# A nanobody against ribosomal RNA small subunit methyltransferase E

The surface this nanobody covers on bacterial ribosomal RNA small subunit methyltransferase E is made largely of loops, bordered by short stretches of strand and helix. It mixes leucines and prolines with charged side chains and exposed backbone.

Target sequence: MHRFFIAPDVLRHDHIALTDEILRHMAVLRLARGAEILLLDGLGNLCHCRIDHLDRKSGSAMVLSRCTQQETAFPVELMQALPKADKMELVLQKGTELGITGFTPLQTSRSVPRLKPERETQRHQRWLRIIREAARQCRRPLLPSLAAIRPLDEALGQCRSELRLMLWEEGSQPLDAVLPERIPAGAAVLIGPEGGFSREEAETARQHGFVPVLFGPRILRSETAGFAAATILQYRYGDLAGRV

Starting nanobody: QVQLVESGGGVVQPGRSLRLSCAASGSFYNAYIMGWYRQAPGKQRELVASIYTLLDATNYADSVKGRFTISRDNSKNTMYLQMNSLKPEDTAVYYCYAKVRDPLPRGRPRLTDYWGQGTQVTVSS

Residues are numbered sequentially along each chain, without an antibody numbering scheme, and all mutations are in the binder. Every structure and outcome here is a prediction, with no experimental affinity data behind it. Each mutant is made from the baseline, the best design so far, and compared with it.

1. Y29E, P103L and R108G come together. In CDR1, Y29 lies against target R150 and Q158; in CDR3, P103 rests on target A185 and R108 grazes target Q70 and E71. The model estimates that binding is essentially unchanged, so the starting design remains the baseline. E29 forms a salt bridge with target R150, and L103 meets target P75 and S161. An exposed ion pair may barely repay the cost of shedding water, though the mutations could also offset one another.

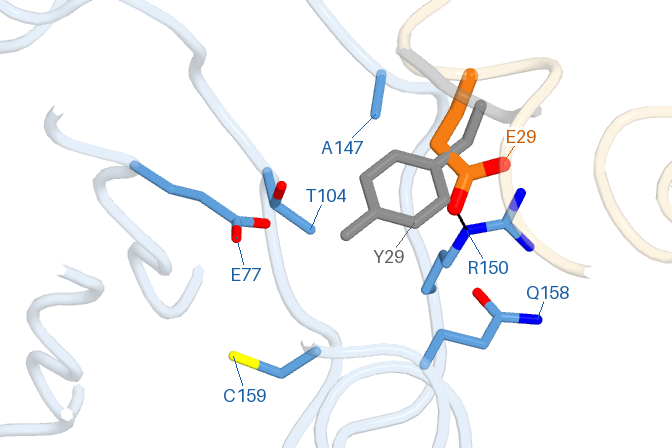
Y29E near target A147, R150 and Q158, with the old side chain gray, the new one orange and target residues blue. Each close-up shows one of several predicted models, with close polar atoms joined by dashes; the text goes by what most predictions agree on, which may be fewer bonds.

2. R101L replaces a CDR3 arginine that pairs with target E71, touches target T101 and L142, and hydrogen-bonds to the target's L143 backbone. The mutant is predicted to bind more tightly and becomes the baseline. L101 keeps only the contact with L142, while binder Y32 gains packing against target L143 and binder G107 forms a backbone hydrogen bond with target P184. This leucine-lined patch probably suits a nonpolar partner better than a partly buried charge.

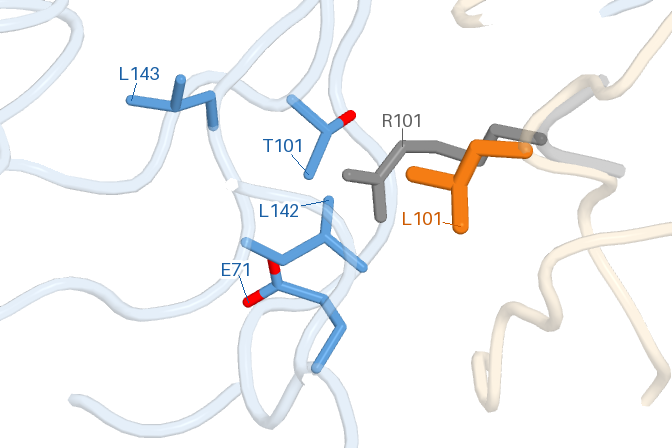
R101L with target E71, T101, L142 and L143.

3. G107Y alters the CDR3 glycine bonded to the backbone of target P184. If tested, it should come out behind the baseline, and it is dropped. Y107 finds no lasting contact and the hydrogen bond disappears, although binder P103 gains target P75. Glycine may permit a loop shape that tyrosine disfavors.

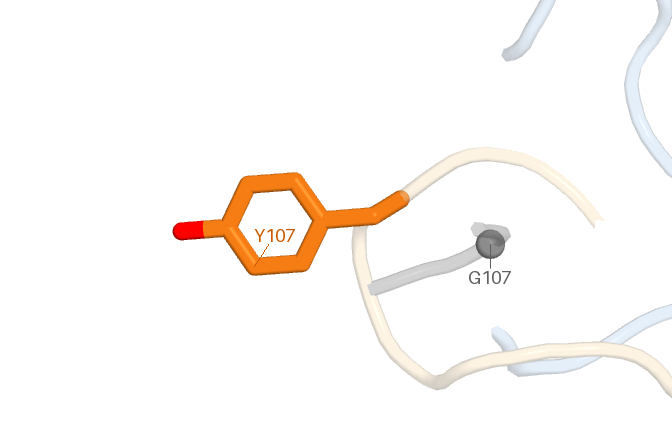
G107Y, with the old binder laid onto the new pose and no target residue close enough to draw.

4. L54I, L101Y and P109F are combined. In CDR2, L54 sits against target L143 and hydrogen-bonds through its backbone to target R132; L101 touches target L142, and P109 covers target E71 and P75. The model estimates a large loss of binding, and the set is discarded. The binder cannot be placed reliably, so no contacts explain the result. Crowding by the new rings or by isoleucine's branch is possible.

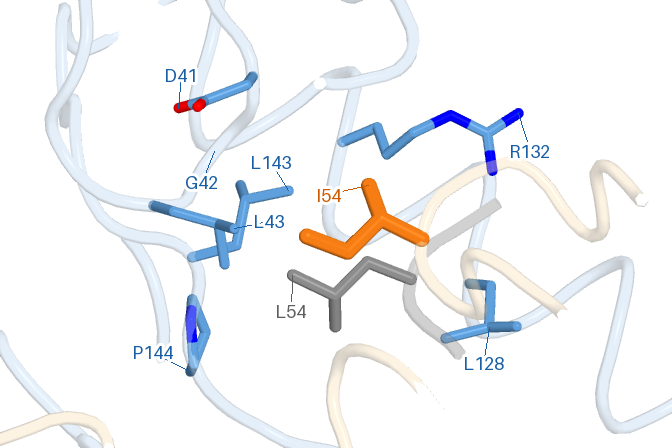
L54I with target L128, R132, L143 and P144.

5. L54W, P103Y and L104Y introduce aromatic rings. L54 contacts target L143 and R132, while P103 touches target A185 and L104 only brushes it. Predicted binding is weaker, and the baseline stands. W54 spreads across target L128 and L143 to S145, Y103 hydrogen-bonds to target T101, and Y104 reaches target R160. However, binder Y32 loses target S145 and binder Y52 loses target L43, suggesting that the added bulk displaces neighboring contacts.

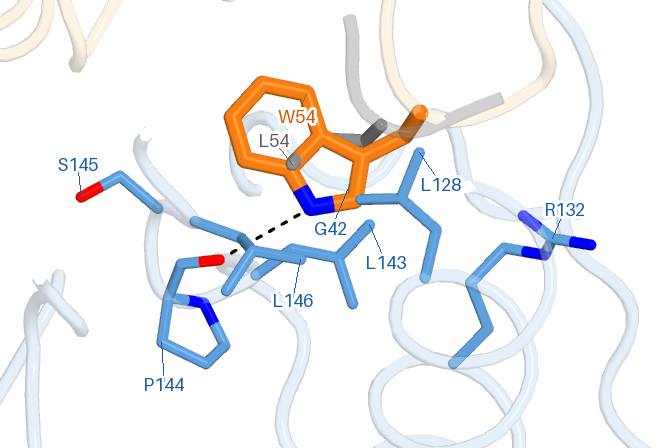
L54W with target L128, R132, L143, P144 and S145.

6. Y29H changes a tyrosine that in this baseline touches target R150 and Q158 and hydrogen-bonds to target E154. It should test about level with the baseline, and it is not kept. H29 retains only R150, so the other interactions seem to add little.

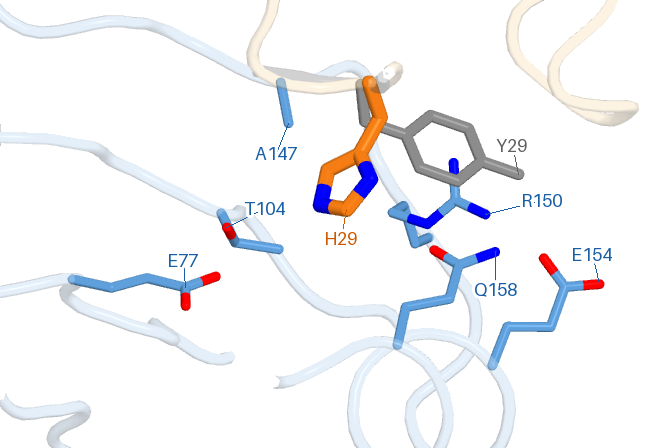
Y29H with target R150, E154 and Q158.

7. L54R puts a charge in place of the leucine beside target L143 and R132. The model estimates sharply diminished binding, and the baseline is retained. R54 keeps the backbone bond to R132 and adds hydrogen bonds to the target backbone at L143 and P144, but binder Y32 loses target S145 and binder G107 loses target P184. The site probably accommodates a long side chain poorly, especially a positive one near R132.

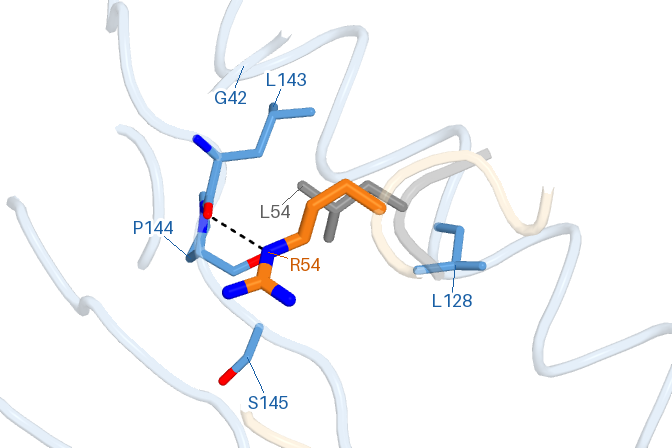
L54R with target L128, L143, P144 and S145.

8. R106G removes a CDR3 side chain that only skims target I183 and P184. This binder is expected to engage the target more tightly, and it becomes the baseline. G106 is just as peripheral, but binder P103 now settles on target P75. The benefit may be indirect, through the way this particular loop folds.

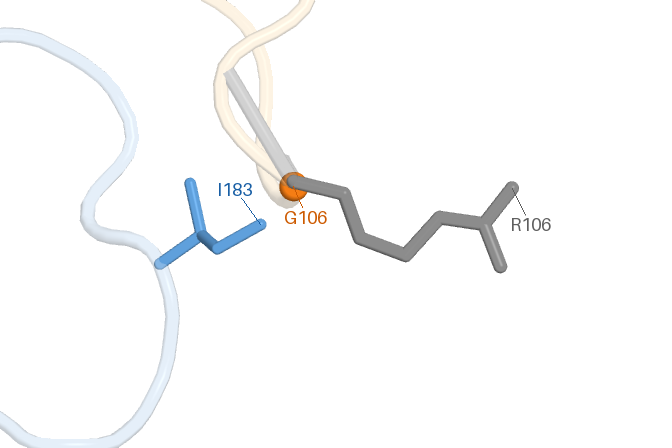
R106G beside target I183.

9. Y29L replaces the ring now lying along target A147, R150 and E154. It should come out about even with the baseline, which is retained. L29 touches only R150, and binder Y32 picks up target L142. In this pose, position 29 appears tolerant of quite different chemistry.

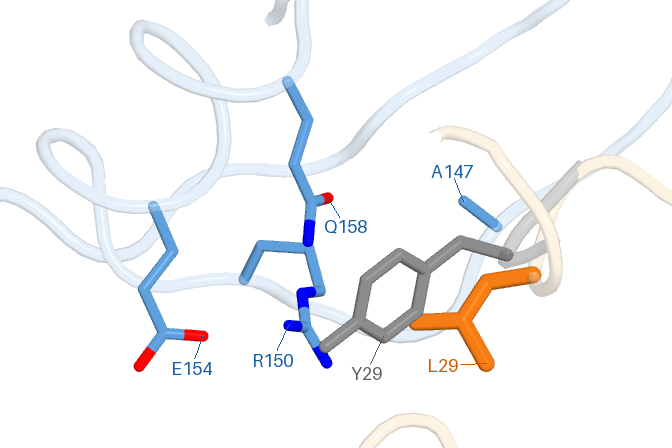
Y29L with target A147, R150, E154 and Q158.

10. N30P, Y32Q and P109I span CDR1 and CDR3. N30 is only loosely associated with the target around S145; Y32 contacts target L43, S145 and the L143 backbone; P109 lies on target E71 and P75. The model estimates improved binding, and all three enter the baseline. P30 rests on target S145 and A147, Q32 keeps L43, and I109 extends to target T101. Binder F28 gains target R160 and S161, and binder Y29 moves onto target T101. Some contacts go, including the bond from binder G107 to target P184. A reseated CDR1 may explain the gain, but no single mutation can be credited.

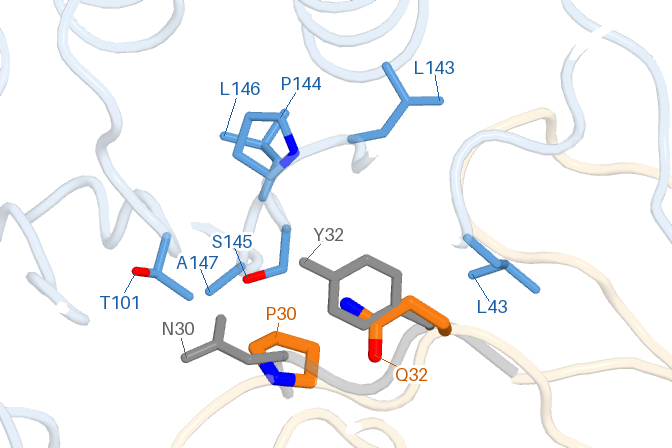
Y32Q and N30P with target L43, L143, S145 and A147.

11. G26D, Y29F and G107K are made together. Y29 now lies on target E77, T101 and G102, while G26 grazes target R160 and G107 skirts target P75 and P184. The mutant is predicted to bind far less tightly and is set aside. None of the new residues makes firm contact, and binder F28 leaves target R160 and S161. Losing either glycine, or the tyrosine hydroxyl in its new setting, could unseat CDR1.

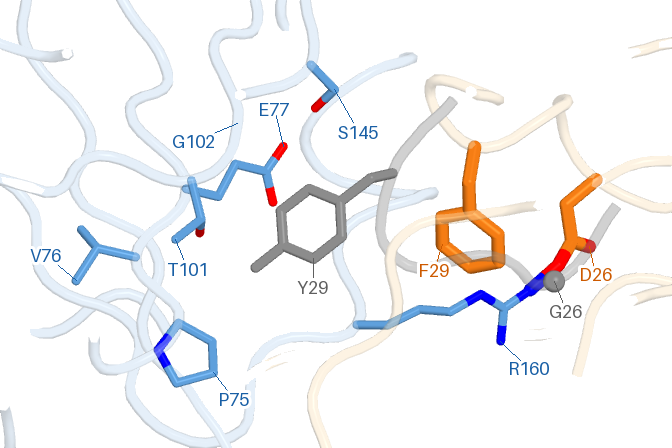
Y29F and G26D with target E77, T101, G102 and R160.

12. I33P, L55Y and L104I follow. L55 in CDR2 nestles against target F5, I6 and R132; I33 lightly touches target P8 and L43, and L104 target A185. If tested, the mutant should fall far behind, so the baseline holds. Y55 reaches more surface and hydrogen-bonds to the target backbone at D41 and G42, yet binder F28 and Q32 lose their contacts. Proline may distort the end of CDR1, or the larger ring may shift the binder.

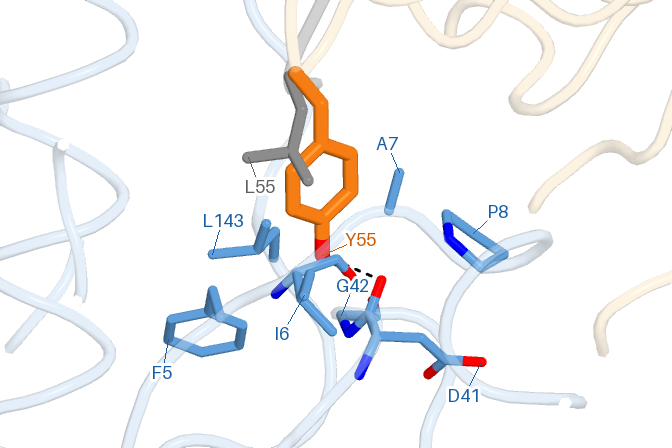
L55Y with target F5, I6, D41 and G42.

13. G106R restores arginine where glycine barely reaches target I183. The model estimates little change in binding, and glycine stays. R106 is equally marginal. The earlier advantage of glycine thus seems to depend on the surrounding sequence, and direct contacts do not explain it.

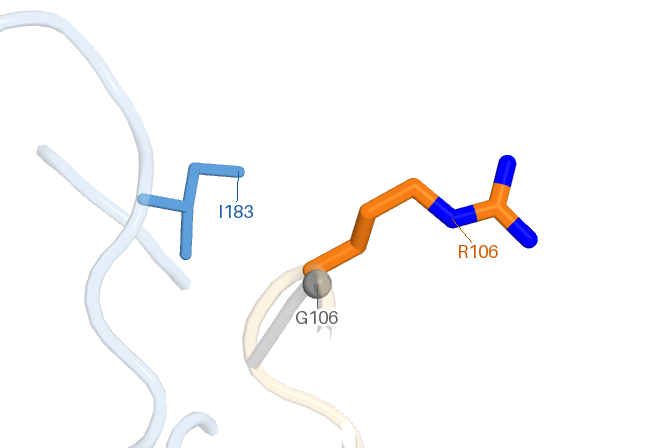
G106R beside target I183.

14. F28L, I33S and L54P are combined. F28 lies on target R160 and S161, I33 brushes target P8 and L43, and L54 contacts target L143 and R132. Predicted binding is weaker, and the mutant is not kept. P54 preserves the leucine's partners, but L28 and S33 have no stable contacts, and binder Q32 loses target L43. Despite a new salt bridge from binder D102 to target R160, the smaller side chains may leave CDR1 poorly supported.

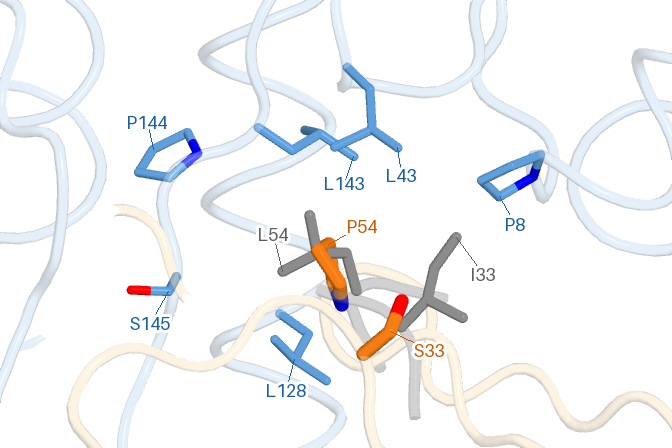
L54P and I33S with target P8, L43, L128 and L143.

The best design overall is mutant 10, carrying N30P, Y32Q, R101L, R106G and P109I. It is predicted to bind far better than the start, with a confidently modelled interface.

Final nanobody: QVQLVESGGGVVQPGRSLRLSCAASGSFYPAQIMGWYRQAPGKQRELVASIYTLLDATNYADSVKGRFTISRDNSKNTMYLQMNSLKPEDTAVYYCYAKVLDPLPGGRIRLTDYWGQGTQVTVSS

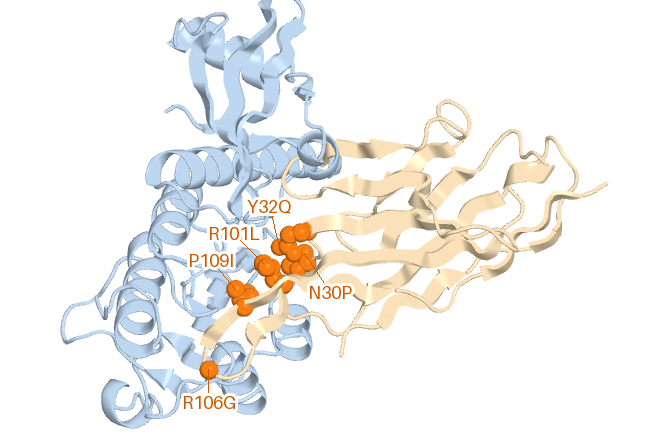
The final complex, with the target pale blue, the binder pale orange and side chains that differ from the start as orange spheres.

The predictions favor moderately sized nonpolar side chains across the center of this surface: binder L54 on target L143, L55 on target F5 and I6, L101 on target L142, and L111 on target L43. Binder Y52 and the backbone of L54 add hydrogen bonds to target D41 and R132. Isolated mutations support leucine over arginine at both 54 and 101.

Around this center, the predictions favor P30, Q32 and I109 as a set, with aromatic F28 against target R160 and S161 and Y29 against target E77 and T101. Binder position 29 is permissive in the earlier pose, and the preference for glycine at 106 depends on context. They disfavor tyrosine at 107, and every mutant that replaces L54 or I33 fares worse, though mostly in combination. Above all, they discourage adding bulk or polar bonds at the expense of the packing that neighboring residues already make.